Designing a minibinder against a bacterial iron-containing redox enzyme family protein

Target sequence: MNNFTRVVEMTQSEYQHYIGSNALFKLVMSGGLQRQHYIAYLRETYHLVRHTSRALALGGARLRDEHRDLRNWFFEQVQEENGHDLFCIKDLRNLGENPDVILSGHPMSGAWGLVCQNYYLATYGNPAGILGVATATEGLGADFGPAFSKVLTEHYGYASNQITFIKSHAGFDIKHLEEAKRAVNELVQDEETLLDIAHARRMTLKFYNQLFMDVLAEPQVRAQPA

Starting binder sequence: MRNYNFKLIAGSKDPKLADDIYSHAVTLLFMSDDPRDRELVSRLANSGIGEAEAKASELEAYVDVADLPPFIKLFSRTLIELVRKFVEQSR

This is the structural model for those sequences.
Amino acid sequence: MNNFTRVVEMTQSEYQHYIGSNALFKLVMSGGLQRQHYIAYLRETYHLVRHTSRALALGGARLRDEHRDLRNWFFEQVQEENGHDLFCIKDLRNLGENPDVILSGHPMSGAWGLVCQNYYLATYGNPAGILGVATATEGLGADFGPAFSKVLTEHYGYASNQITFIKSHAGFDIKHLEEAKRAVNELVQDEETLLDIAHARRMTLKFYNQLFMDVLAEPQVRAQPA
Amino acid sequence: MRNYNFKLIAGSKDPKLADDIYSHAVTLLFMSDDPRDRELVSRLANSGIGEAEAKASELEAYVDVADLPPFIKLFSRTLIELVRKFVEQSR
Repeated sequence: MNNFTRVVEMTQSEYQHYIGSNALFKLVMSGGLQRQHYIAYLRETYHLVRHTSRALALGGARLRDEHRDLRNWFFEQVQEENGHDLFCIKDLRNLGENPDVILSGHPMSGAWGLVCQNYYLATYGNPAGILGVATATEGLGADFGPAFSKVLTEHYGYASNQITFIKSHAGFDIKHLEEAKRAVNELVQDEETLLDIAHARRMTLKFYNQLFMDVLAEPQVRAQPA
Repeated sequence: MRNYNFKLIAGSKDPKLADDIYSHAVTLLFMSDDPRDRELVSRLANSGIGEAEAKASELEAYVDVADLPPFIKLFSRTLIELVRKFVEQSR
């Protein structure tokens, strides 16, 4: 059994528990998603993804020459992830919102937990644990991105230029997932690191579920004019 | 790097269509509360290319009469459409 399959099997119960019962996803699938939920999703996603390239750069810088190939993976990912927060800004503008107002606060608990874990792994913990973060986040994009992109445009009436974050992650995640899978299978050489990766994946699924719950809890402020 | 390996789309040469099939099937398996809908989706996703039309027709017959939530019905029909496109491309 290769390392990636082991990581997925060790964390599959968390995937089923946190994602399979997720009330925000159920709300989307019932036709009940409101504008304030989608705005909150973009806000919390912005607070997370604006840190991804920096965390990857810091983590890569800590990997010494005995982990040269993994360090190269990190540096390649910095370039691939740079600017992904700009999709969220663009989507908010195309929704007619002011990103300077919407994005001015601090992340809620789910996005905060994700950011804090990523910086901890990058700067103090085992940076290889970020492979567990990558397998979880890019797996969610691959599993749900294409289908949810379609339902947002066809049944909720969002324009293609209002969902660029979800749509582009549905397209990018195949390449990124294969690169992360290869890194886990080929560049992780010890059991302790593999367990750190599984732990980081498990916590990522938990914090992402909290991000979705935070989005669902967004209060209805006012009806928007048609 | 999917969490599931579905037989139908394994080794596909159309990765965008395969991604769409995968995502619709996974979404239904996680989000449909109807056990028969989930079972028929699973059978379709795990079918070989030669069985796929028969499994798509079985799912379609169920979806046409079942009291499914509208978006679950939509996703099931969309999956059927995508699979039929995939089968046609494979001929």

The structures and binding effects described here, however plausible, are computed predictions rather than measurements.

Assume the binder's aspartate 19 and phenylalanine 75 both change to tyrosine. Is binding predicted to drop?

Result: Yes, it is predicted to drop sharply. In the starting design, Asp19 in helix 1 touches target Ile174, while Phe75 in helix 4 rests against target Met29, Ala147 and Val151. The mutant cannot be placed reliably on the target, so contacts cannot explain the loss. The start remains the running best.

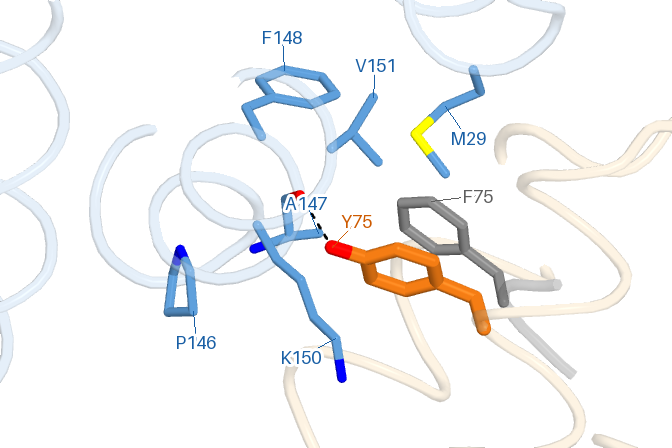
Phenylalanine 75 to tyrosine near target Met29, Ala147 and Val151, with the old side chain gray, the new one orange and target residues blue. In every panel, a dashed line is a polar contact in that particular model; the text goes by what most predictions agree on, which may be fewer bonds.

What happens to binding if we go with aspartate 19 to tyrosine and histidine 24 to tryptophan?

Result: Predicted binding gets weaker. Tyr19 still touches target Ile174. Trp24, also in helix 1, extends histidine's contact with target Ala147 to Lys150 and Val151, while binder Thr78 loses Lys150. The large ring may displace a useful contact, but neither substitution is tested alone, and both are dropped.

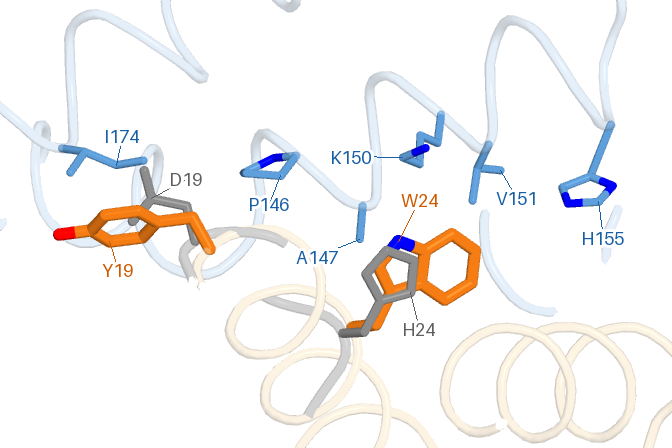
Aspartate 19 to tyrosine and histidine 24 to tryptophan, near target Ala147, Lys150, Val151 and Ile174.

Does changing phenylalanine 30 to leucine and phenylalanine 71 to proline sacrifice binding strength?

Result: No, predicted strength improves, making this mutant the running best. Leu30 in helix 1 keeps target Gly20 and Phe144 but gives up Tyr15 and Gln16. Pro71 trades target Tyr156 for Ser30, and binder Pro69, Pro70 and Ile72 join the interface. Proline suits a helix's first turn and may let helix 4 settle closer, though the gain belongs to the pair.

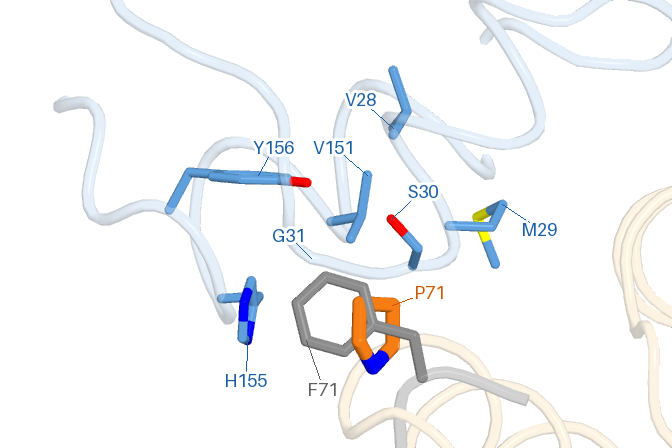
Phenylalanine 71 to proline, near target Met29, Ser30, Val151 and His155.

Suppose arginine 2 changes to alanine and aspartate 20 to glutamate. Is binding expected to fall?

Result: No, it is expected to stay about level. In the binder's opening loop, Arg2 only grazes the target, whereas Ala2 meets target Tyr15 and forms a backbone hydrogen bond to Asp143. Binder Tyr4, however, loses its hydrogen bond to target Gln16. Position 20 in helix 1 makes no lasting contact either way. The running best stands.

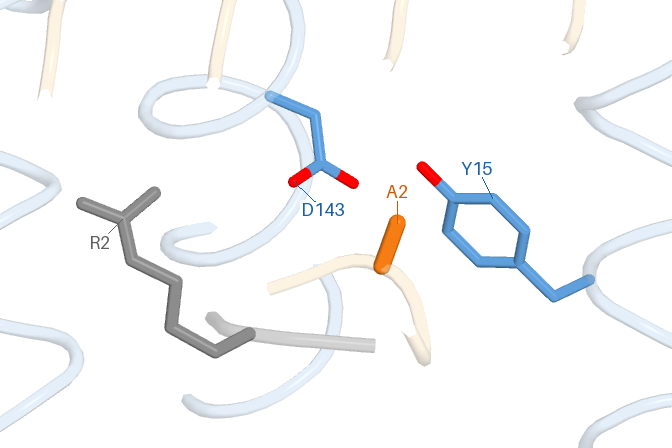
Arginine 2 to alanine near target Tyr15 and Asp143, with the old binder overlaid on the new pose.

What happens if arginine 2 to alanine comes with aspartate 19 to glycine?

Result: Predicted binding improves, and both substitutions are carried forward. Ala2 again meets target Tyr15, with its backbone now bonding to Gln12 as well as Asp143, and binder Tyr22 gains a hydrogen bond to Asp143. Position 19 only brushes target Ile174 before and after. Alanine's partner substitution appears to matter, though glycine's own contacts do not show why.

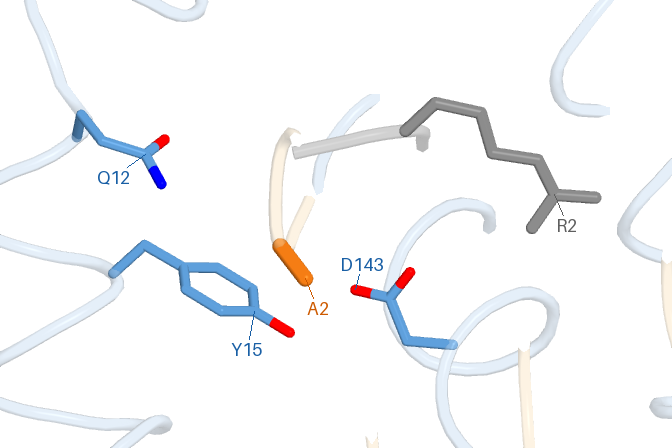
Arginine 2 to alanine near target Gln12, Tyr15 and Asp143, with the old binder overlaid on the new pose.

Does changing aspartate 33 to tryptophan and leucine 74 to asparagine cost binding strength?

Result: Yes, a great deal of predicted strength is lost. In the loop after helix 1, Trp33 touches target Lys26 but cannot form aspartate's salt bridge. In helix 4, polar Asn74 loses leucine's contacts with target Val151 and Glu154. Either loss could matter, and neither substitution is kept.

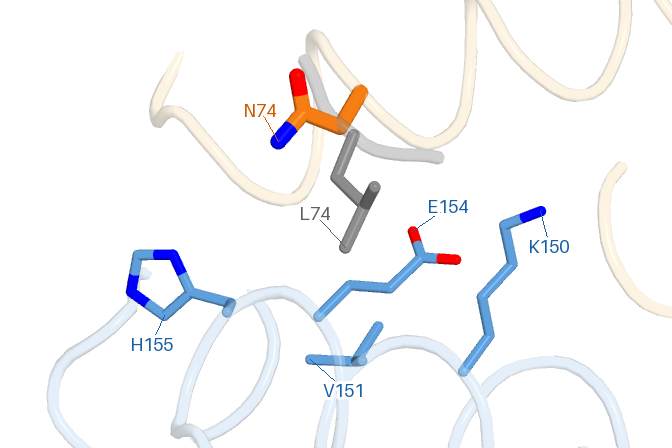
Leucine 74 to asparagine, near target Val151 and Glu154.

Assume leucine 30 goes back to phenylalanine. Is binding predicted to drop?

Result: Yes, it is predicted to drop, so Leu30 stays. The ring reaches target Tyr15 and Gln16 and keeps Gly20, but loses leucine's contact with Phe144. This lone substitution suggests that a smaller, branched side chain fits better against the target helix at Gly20.

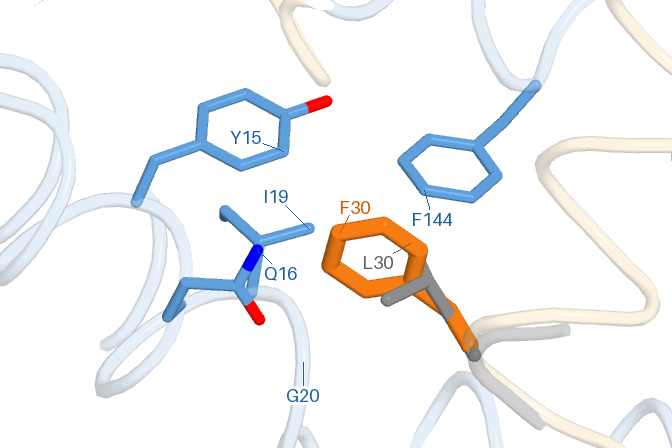
Leucine 30 to phenylalanine, near target Tyr15, Gln16, Gly20 and Phe144.

What happens to binding with leucine 30 to tyrosine and leucine 74 to phenylalanine?

Result: Modelled binding gets much weaker. Tyr30 reaches target Tyr15 and hydrogen bonds to Gln16 but leaves Phe144, while Phe74 exchanges target Val151 for Lys150. Each ring gives up a hydrophobic partner, which may contribute. Both leucines stay.

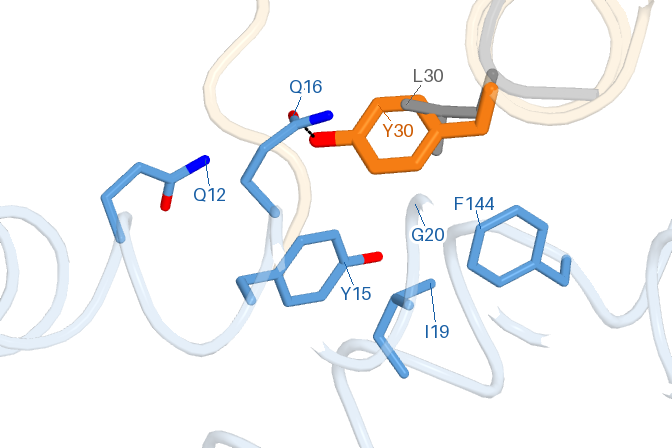
Leucine 30 to tyrosine, near target Tyr15, Gln16 and Phe144.

Does leucine 30 to tyrosine alone sacrifice binding strength?

Result: Yes, predicted strength falls, and the running best is unchanged. Tyr30 bonds to target Gln16 and this time retains Phe144, so ring bulk seems a better explanation than any single lost contact. The drop is smaller than with Phe74 included, suggesting that a ring at 74 does further harm.

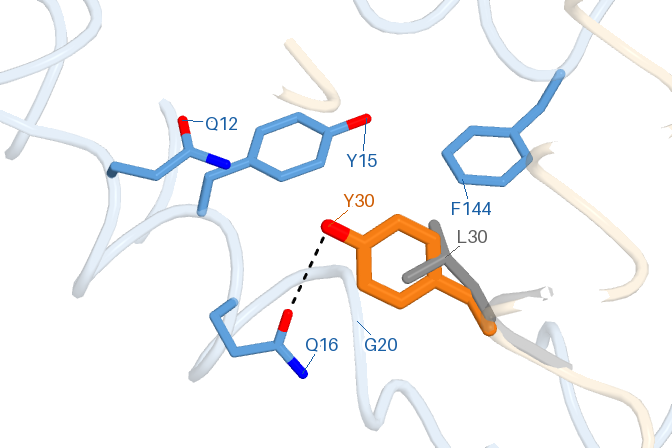
Leucine 30 to tyrosine, near target Gln16, Gly20 and Phe144.

Suppose alanine 2 to phenylalanine accompanies leucine 30 to tyrosine. Is binding expected to weaken?

Result: Yes, it is expected to weaken. Phe2 keeps target Tyr15 but loses alanine's backbone hydrogen bonds to Gln12 and Asp143, while Tyr30 trades target Phe144 for Tyr15 and Gln16. Tyr30 alone fares similarly, so the cost of Phe2 is unclear. Neither is retained.

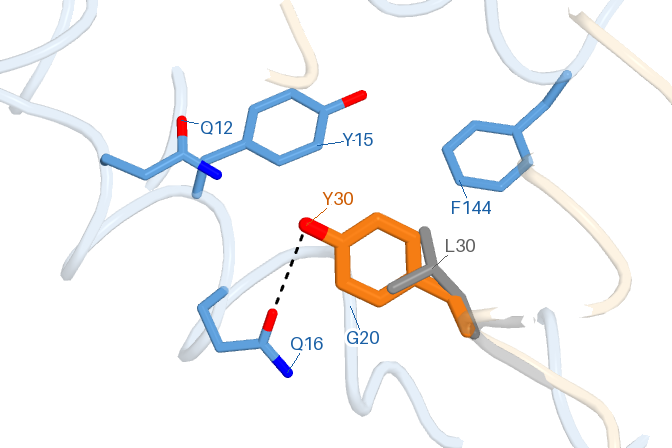
Leucine 30 to tyrosine, near target Gln12, Tyr15 and Gln16.

What happens if we combine tyrosine 22 to lysine with leucine 30 to tyrosine?

Result: Predicted binding gets weaker. Tyr22 in helix 1 lies against target Asp143 and hydrogen bonds to it, whereas Lys22 hardly reaches it despite the opposite charge. Tyr30 again bonds to target Gln16 and leaves Phe144, and could account for the decline by itself. The mutant is set aside.

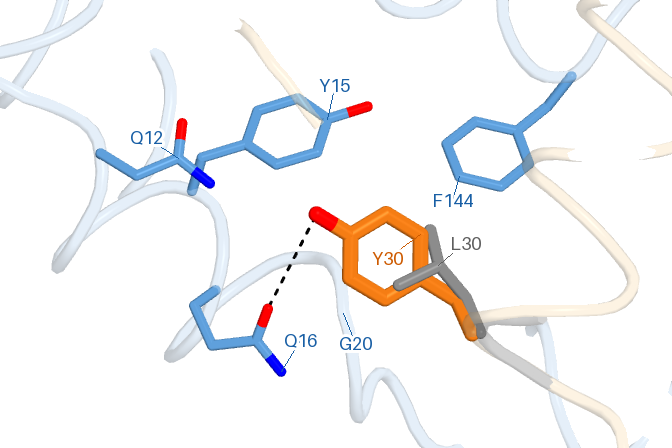
Leucine 30 to tyrosine, near target Tyr15, Gln16 and Gly20.

Does changing methionine 1 to phenylalanine and threonine 78 to aspartate give up binding strength?

Result: Yes, computed strength falls steeply. At the binder's tip, Phe1 keeps target Phe4 and Leu177 and adds Gly139. In helix 4, Asp78 adds a salt bridge to threonine's contact with target Lys150 but sits close to the negative Glu154. Repulsion may outweigh the bridge, although Phe1 could share the blame. Neither is kept.

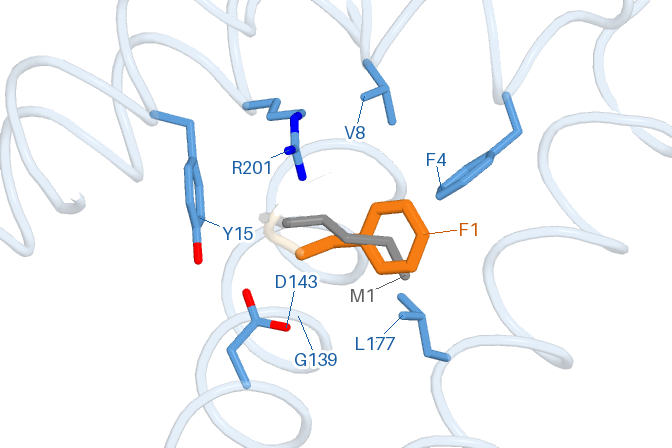
Methionine 1 to phenylalanine, near target Phe4, Gly139 and Leu177.

Assume phenylalanine 75 to alanine is introduced. Is binding predicted to drop?

Result: No, it is predicted to rise greatly, and this mutant becomes the running best. Phe75 lies against target Met29, Ala147 and Val151, while Ala75 merely grazes Met29. Binder Thr27, however, now touches target Phe144 and Ala147 and hydrogen bonds to the backbone of Asp143. Removing the ring probably lets helix 1 seat more snugly.

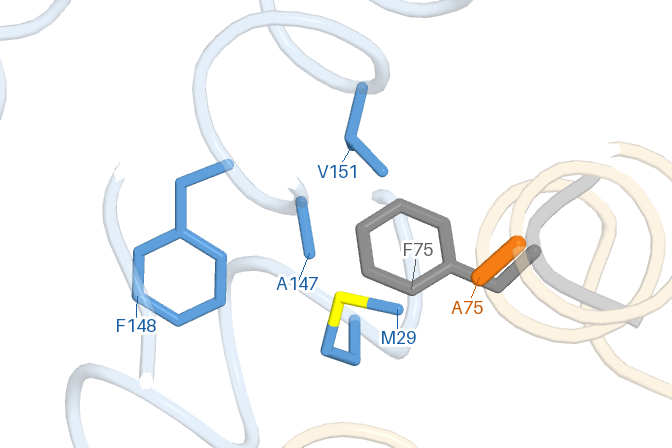
Phenylalanine 75 to alanine, near target Met29, Ala147, Phe148 and Val151.

What happens to binding if we go with tyrosine 22 to arginine?

Result: Very little, as predicted binding is roughly unchanged. Arg22 replaces tyrosine's hydrogen bond and packing at target Asp143 with a salt bridge, apparently an even exchange. Tyr22 stays.

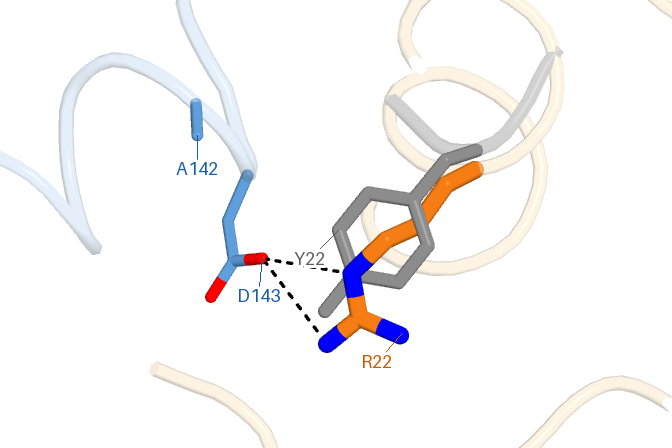
Tyrosine 22 to arginine, near target Ala142 and Asp143.

Does aspartate 33 to histidine sacrifice binding strength?

Result: No, predicted strength is about preserved, and the running best keeps Asp33. His33 loses the salt bridge and only skims target Lys26. The bridge therefore seems dispensable, which points to Asn74 or tryptophan's bulk in the earlier Trp33 mutant.

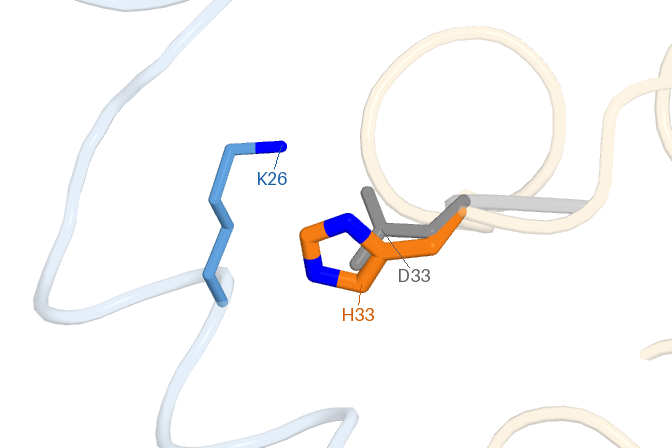
Aspartate 33 to histidine, near target Lys26.

Suppose glycine 19 changes to alanine and proline 71 to valine. Is binding predicted to fall?

Result: No, it is predicted to stay about level. Ala19 rests more fully on target Ile174. Val71 keeps target Met29, Val151 and His155 but loses Ser30 and Gly31, so proline itself may not be essential. Neither substitution is carried forward.

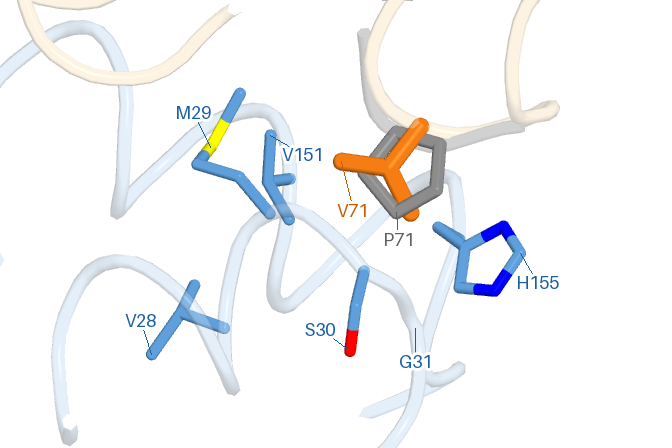
Proline 71 to valine, near target Met29, Ser30, Val151 and His155.

The best design overall carries Ala2, Gly19, Leu30, Pro71 and Ala75. Its interface is confidently modelled, and it is predicted to bind far better than the start.

Final binder sequence: MANYNFKLIAGSKDPKLAGDIYSHAVTLLLMSDDPRDRELVSRLANSGIGEAEAKASELEAYVDVADLPPPIKLASRTLIELVRKFVEQSR

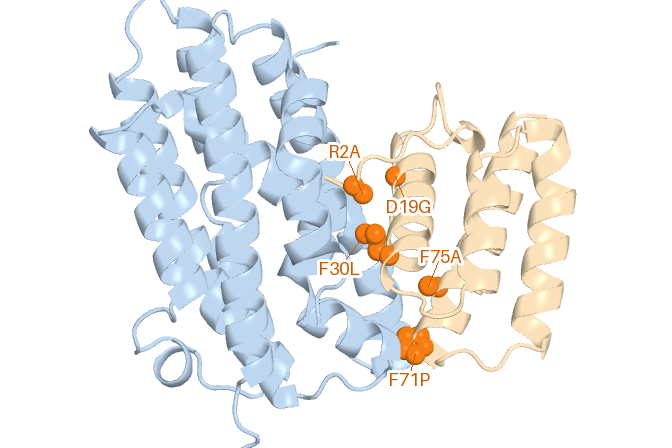
The final complex, with the target pale blue, the binder pale orange and side chains that differ from the start as orange spheres.

What does this target want from a binder? The predictions favor helix 1 lying close along target Asp143, Phe144 and Ala147, with hydrogen bonds from binder Ser23 and Thr27, tyrosine or arginine at 22, and hydrophobic packing from Leu30 and Met31. In helix 4, which covers target Met29, Val151 and His155, they favor compact proline or valine at 71, leucine at 74 and, most clearly, alanine at 75. Small residues at binder positions 2 and 19 do well together, while the salt bridge at 33 appears optional.

The predictions argue against aromatic rings at binder positions 30 and 75, even where these touch more of the target. On the less certain evidence of paired substitutions, they also discourage tryptophan at 24, asparagine or phenylalanine at 74, and a negative charge at 78 beside target Glu154.